# Editing a nanobody against a colicin D domain

The target is a colicin D C-terminal domain-containing protein from Pseudomonadota, possibly just one domain of it. The site in question spans a helix, the loop after it and nearby strands.

Target sequence: MKTKKNTETLTKFKSAIEAHLADASTLPKGTYQREKGSTVFFNSKTNNMVIIGADGKFVSGWKLDPNTPQFKNYLNNGVLQ

Starting nanobody (VHH): QVQLQESGGGLVQAGGSLRLSCTTSGFTVPPLKMSWFRQAPGEEREFVGAIRLSSDYTYYADSVKGRFTISRDNAKNTFYLQMNSLKTEDTAVYYCAAFTLELLSDGTLKLATYWGQGTQVTVSS

Structure prediction before any mutation:
């Protein structure tokens, strides 16, 4: 049943994004270079991020690897590359 | 249409207490959280605290931790900010805000933010 499976997966995805956005350590900081006007919601305890576009829509999310130049550039300059 | 209305602001002496209310209506999806912000003249809005509606989990800015408490009354669609041990630095316009995350029919998520009009809190020495 594709419809039931897709709905459950989307509900779990929504819940995960809600948990990230509601977490006390998640702060809006900087922008995603590939999405003009976007906001990066970064959690300093988990290193997870969620990108919300200028229109309010979810763009993407992943865990930043602290041992990469991408992580350092984001923390220093507020631009996620 | 979403409406948020703050009330309960006023003049209070330092060390005193106030309880602010935020009455809500018009949501088509439940908010993921409700937050309180404040803004003093010439300053940016400052986060005060929030309640996550799925769990009633609350969290606060360090400057108000231990003095301010958020609660809700679902029957009245109302959120509260109990402010104790008030200081002159707490003088500001206080705003409630609601954040909704909606799963759209095409599978995308949309974040929307709604603000109240604010209520003035003045703490005299």
């Amino acid at each position: 049943m594709k419809t039931k499976k897709n709905t459950e997966t989307l509900t779990k995805f929504k819940s995960a994004i809600e948990a990230h956005l509601a977490d006390a350590s998640t702060l809006p900081k900087g922008t995603y270079q590939r999405e003009k006007g976007s906001t990066v919601f970064f959690n300093s305890k988990t290193n997870n991020m969620v990108i919300i576009g200028a229109d309010g829509k979810f763009v993407s999310g992943w865990k930043l690897d602290p041992n990469t130049p991408q992580f350092k550039n984001y923390l220093n300059n507020g631009v996620l590359q | 249409q979403v409406q948020l209305q703050e009330s309960g602001g006023g003049l209070v002496q330092a060390g005193g207490s106030l309880r602010l209310s935020c009455t809500t209506s018009g949501f088509t999806v439940p908010p993921l959280k409700m937050s309180w912000f404040r803004q003093a003249p010439g300053e940016e809005r400052e986060f005060v605290g929030a309640i996550r509606l799925s769990s009633d989990y609350t969290y606060y800015a360090d400057s108000v931790k231990g003095r301010f408490t958020i609660s809700r009354d679902n029957a009245k669609n109302t959120f509260y900010l109990q402010m104790n041990s008030l200081k002159t630095e707490d003088t500001a316009v206080y705003y409630c805000a609601a954040f909704t995350l909606e799963l759209l029919s095409d599978g995308t998520l949309k974040l929307a933010t709604y603000w109240g009009q604010g209520t003035q809190v003045t703490v005299s020495s």

Numbering is sequential along each chain and follows no antibody scheme. Residues belong to the binder unless marked as the target's.

At the start, CDR1 and CDR2 sit near the end of the helix, around target L21, A22 and A24. CDR3 lays leucines along the helix and makes backbone hydrogen bonds with target G56 and F58. All structures and binding effects here are computed predictions, not experimental measurements.

## 1. What does L to V at position 53 do?

The mutant scores above the starting design and becomes the best design so far. Neither side chain at this CDR2 position makes steady contact with the target, so the contacts do not explain the gain.

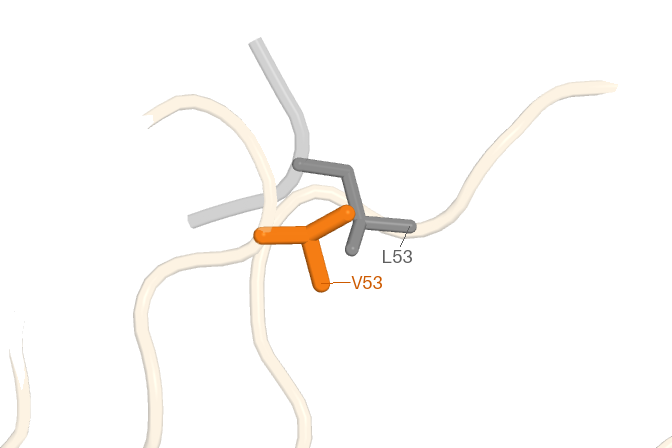
L to V at position 53, with the old side chain gray and the new one orange; target residues, blue in close-ups, are too distant to appear. Dashes in these pictures mark polar contacts in a single prediction; the description keeps to bonds found in a majority of the models.

## 2. What happens with L to S at position 32?

The modelled interaction gets much weaker, and the edit is dropped. L32 in CDR1 rests against target L21 and A22, while the serine mutant cannot be placed reliably. A small polar side chain probably cannot cover this nonpolar patch.

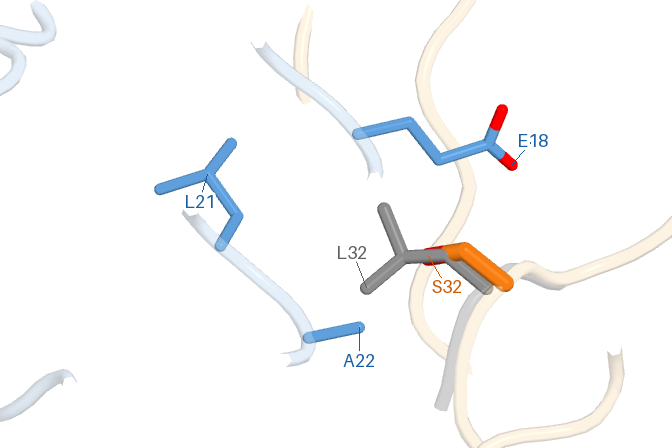
L to S at position 32, beside target E18, L21 and A22.

## 3. How does Y to L at position 59 fare?

It scores below the best design so far, so tyrosine stays. Y59 in CDR2 lies against target A24, and with leucine the binding arrangement becomes uncertain. The broad aromatic ring may fit this loop better than a branched side chain.

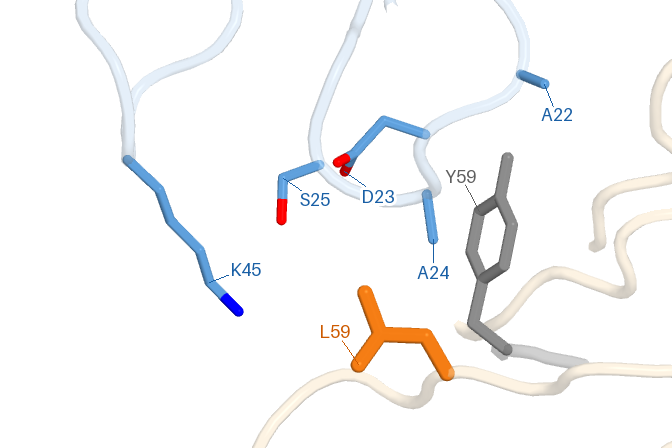
Y to L at position 59, with target A22 through S25 and K45.

## 4. What about K to S at position 110?

The calculation strongly disfavors it, and lysine stays. K110 contacts target G56, between the two CDR3 residues that pair with the target's backbone. Serine yields no dependable complex, perhaps because it lacks lysine's long hydrocarbon stem.

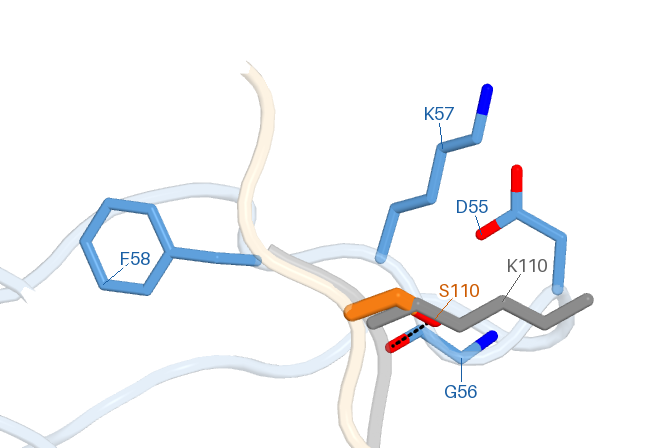
K to S at position 110, near target D55 through F58.

## 5. And K to G at position 110?

This mutant is also far less likely to bind, by the model, and is discarded. Where lysine meets target G56, glycine offers no side chain, and no convincing pose emerges. Lost packing could explain both edits here, with glycine's flexibility a possible extra cost.

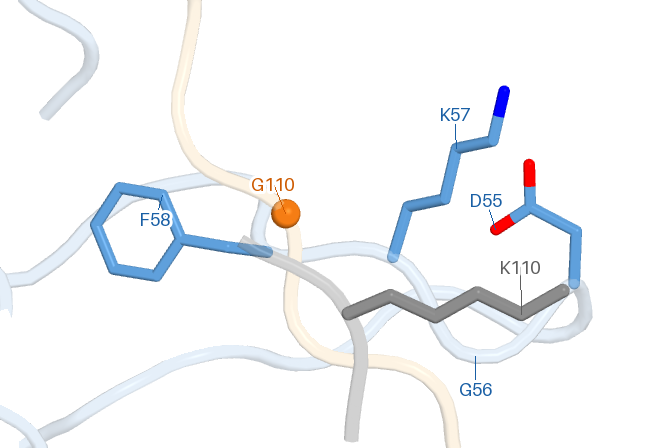
K to G at position 110, near target D55 through F58.

## 6. What follows from Y to S at position 57?

The modelled interaction gets much stronger, and the edit is carried forward. Tyrosine at this CDR2 position presses on target A24, which serine only grazes. Elsewhere, K33 gains hydrogen bonds to the backbone of target D23 and T26, and framework F47 meets target L27, while L101 loses contact with target I17.

Removing the bulky ring may let the nanobody settle differently against the loop, where lysine's amino group is a natural partner for backbone carbonyls.

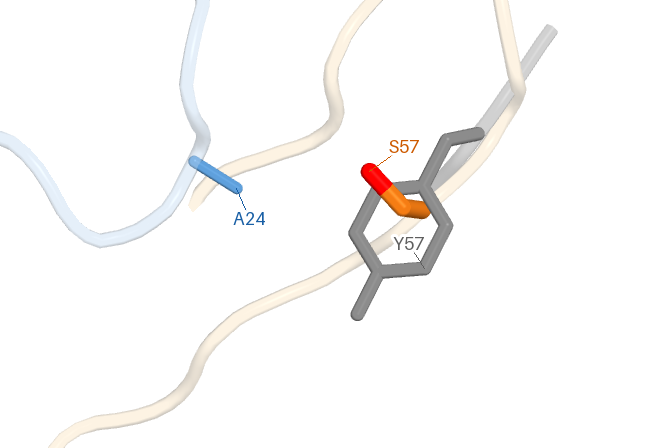
Y to S at position 57, beside target A24.

## 7. Does T to S at position 108 matter?

The prediction hardly moves, so threonine stays. T108 in CDR3 leans on target K57. Serine, a methyl group smaller, nearly loses that contact, while D106 gains a salt bridge to the same lysine. The two changes may cancel.

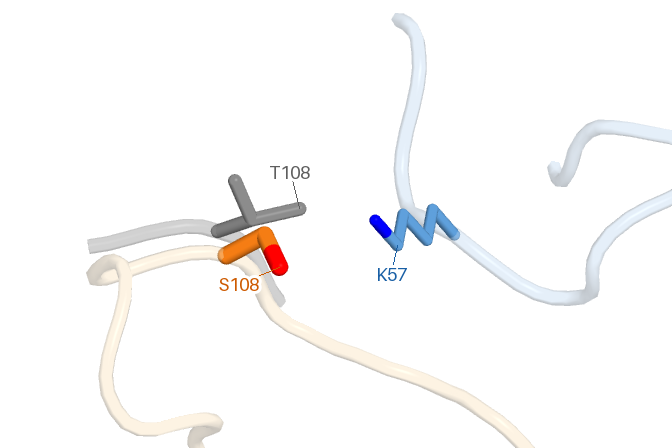
T to S at position 108, beside target K57.

## 8. What does R to I at position 52 change?

The mutant scores far below the best design so far and is set aside. Both side chains at this CDR2 position contact target A22. However, K33 loses its bonds to target D23 and T26, and A50 leaves target A24, while L101 regains target I17. Isoleucine branches close to the backbone and may disturb the fit against the loop.

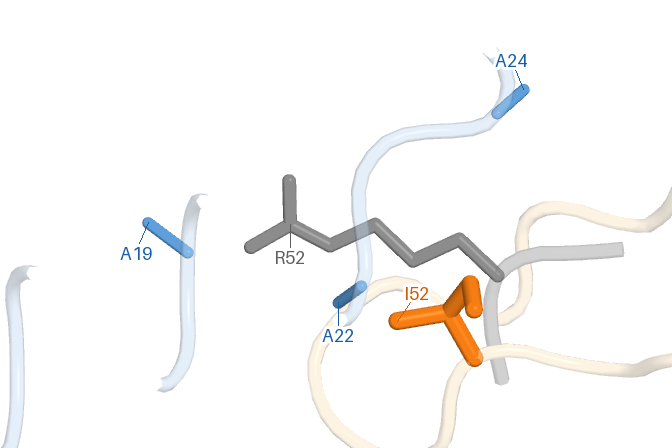
R to I at binder position 52, with target A19, A22 and A24.

## 9. How does A to M at position 50 turn out?

It is heavily disfavored by the calculation, so alanine stays. A50 in CDR2 fits against target A24, whereas methionine only brushes target A22. K33 loses its bonds to target D23 and T26, and Y59 leaves target S25, though L101 regains target I17. The longer side chain probably props the surfaces apart.

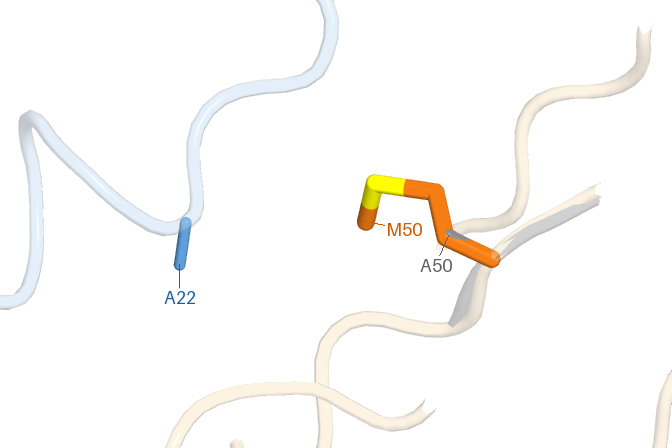
A to M at position 50, near target A22, with the old binder overlaid on the new pose.

## 10. What comes of E to V at position 102?

The modelled interaction is about as strong as before, and glutamate stays. Neither residue at this CDR3 position steadily touches the target, which may be why losing the charge matters little.

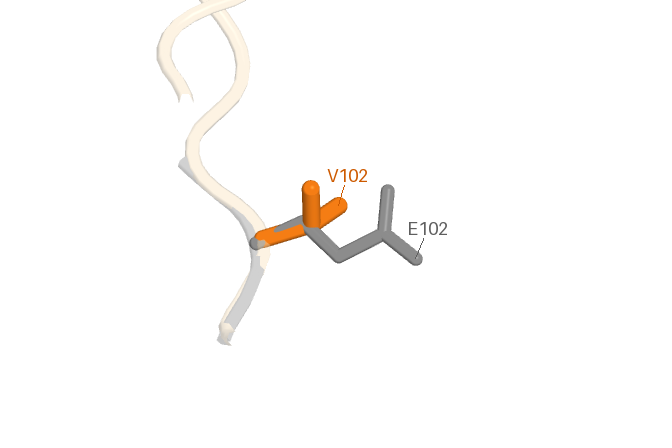
E to V at position 102, with no target residue close enough to draw.

## 11. What about T to I at position 113?

The calculation favors this mutant, which becomes the best design so far. Threonine at this CDR3 position has no lasting target contact, while isoleucine just reaches target F41. Meanwhile, Y59 loses contact with target L27. A nonpolar side chain plausibly suits the aromatic ring, though so light a touch may not explain the whole gain.

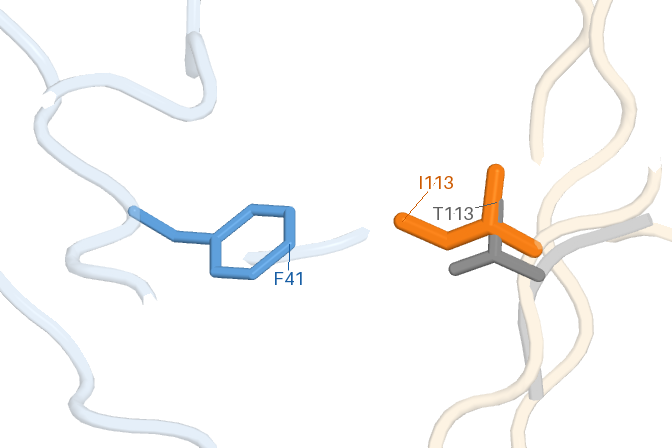
T to I at position 113, beside target F41.

## 12. What happens with F to V at position 99?

Binding becomes far less likely, by the model, and phenylalanine stays. F99 in CDR3 sits against target F41, and the valine mutant has no reliable placement. Valine is also hydrophobic, but probably too short to replace the contact between rings.

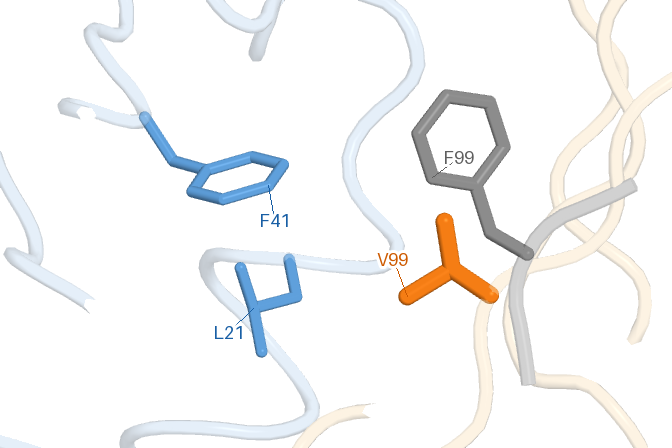
F to V at position 99, with target L21 and F41.

## 13. Does S to D at position 105 matter?

It scores about level with the best design so far and is not kept. Neither residue at this CDR3 position holds a target contact. Y59 regains target L27, without a clear predicted benefit.

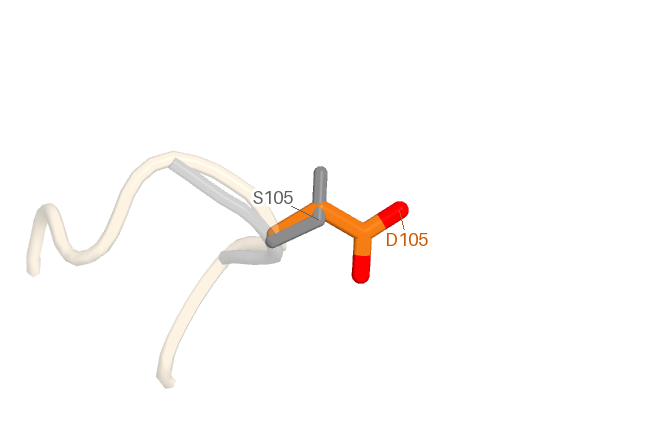
S to D at position 105, with no target residue near enough to show.

## 14. How does R to E at position 52 fare?

The calculation shows no clear preference, so arginine stays. Glutamate contacts target A22 as arginine does, despite the opposite charge. Set beside the isoleucine mutant, this suggests that a flexible side chain with a polar tip matters more here than the sign of its charge.

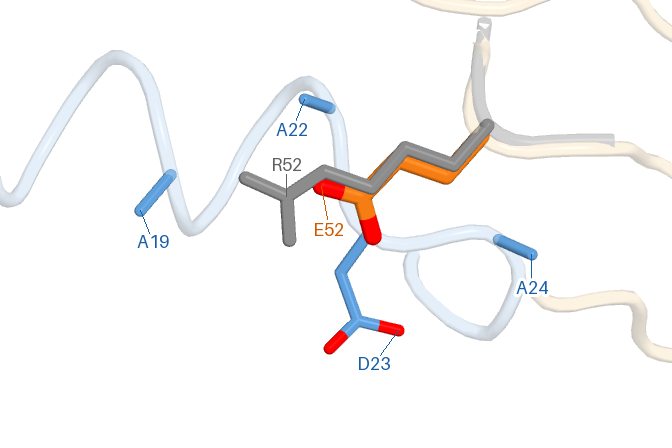
R to E at binder position 52, with target A19 and A22 through A24.

## 15. What does A to M at position 50 do with I113 present?

The modelled interaction again gets much weaker, and the edit is dropped. Alanine's contact with target A24 gives way to a glancing one with target A22. K33 loses the same two bonds and F47 leaves target L27, while L101 and L109 gain target I17 and F13, respectively. Extra helix contact apparently cannot make up for those losses.

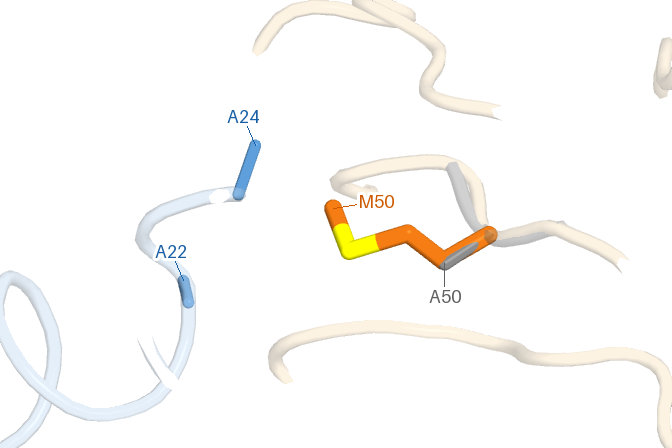
A to M at position 50, with target A22 and A24.

## 16. What follows from L to D at position 32?

The mutant scores far below the best design so far, so leucine stays. L32 covers target A22, and with aspartate the model finds no trustworthy arrangement. As with serine, lost nonpolar packing is a likely cause, and burying a charge could add to the cost.

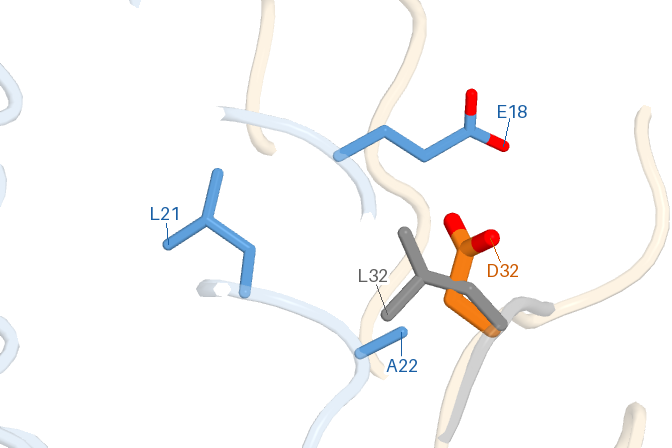
L to D at position 32, overlaid on the earlier design's pose, with target E18, L21 and A22.

## What does this target want from a binder?

The overall best design carries L to V at position 53, Y to S at position 57 and T to I at position 113. It scores far above the start, and its interface is predicted with moderate confidence.

Final sequence: QVQLQESGGGLVQAGGSLRLSCTTSGFTVPPLKMSWFRQAPGEEREFVGAIRVSSDSTYYADSVKGRFTISRDNAKNTFYLQMNSLKTEDTAVYYCAAFTLELLSDGTLKLAIYWGQGTQVTVSS

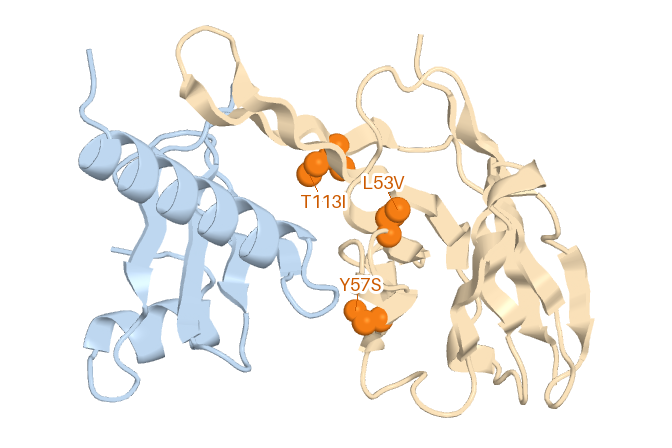
The final complex, with the target pale blue, the binder pale orange and the edited side chains as orange spheres.

In the model, CDR3 supplies hydrophobic packing and backbone pairing. L101, L103 and L109 line the target's helix, F99 and L111 meet target F41, and L109 and L111 hydrogen-bond to target F58 and G56. The predictions favor an aromatic ring at 99, lysine over very small residues at 110, and isoleucine over threonine at 113.

Around the helix end and loop, they favor nonpolar leucine at 32, tyrosine at 59, small residues at 50 and 57, and flexible arginine or glutamate at 52. Valine is preferred at 53 for no evident reason. K33's bonds to the backbone of target D23 and T26 accompany the large gain and vanish in several large losses, although no mutant tests K33 itself.

The predictions argue against serine or aspartate at 32, bulk at 50, isoleucine at 52, and giving up the rings at 59 and 99. Overall, they favor a binder that keeps its hydrophobic contacts while leaving room for the target's loop to come close.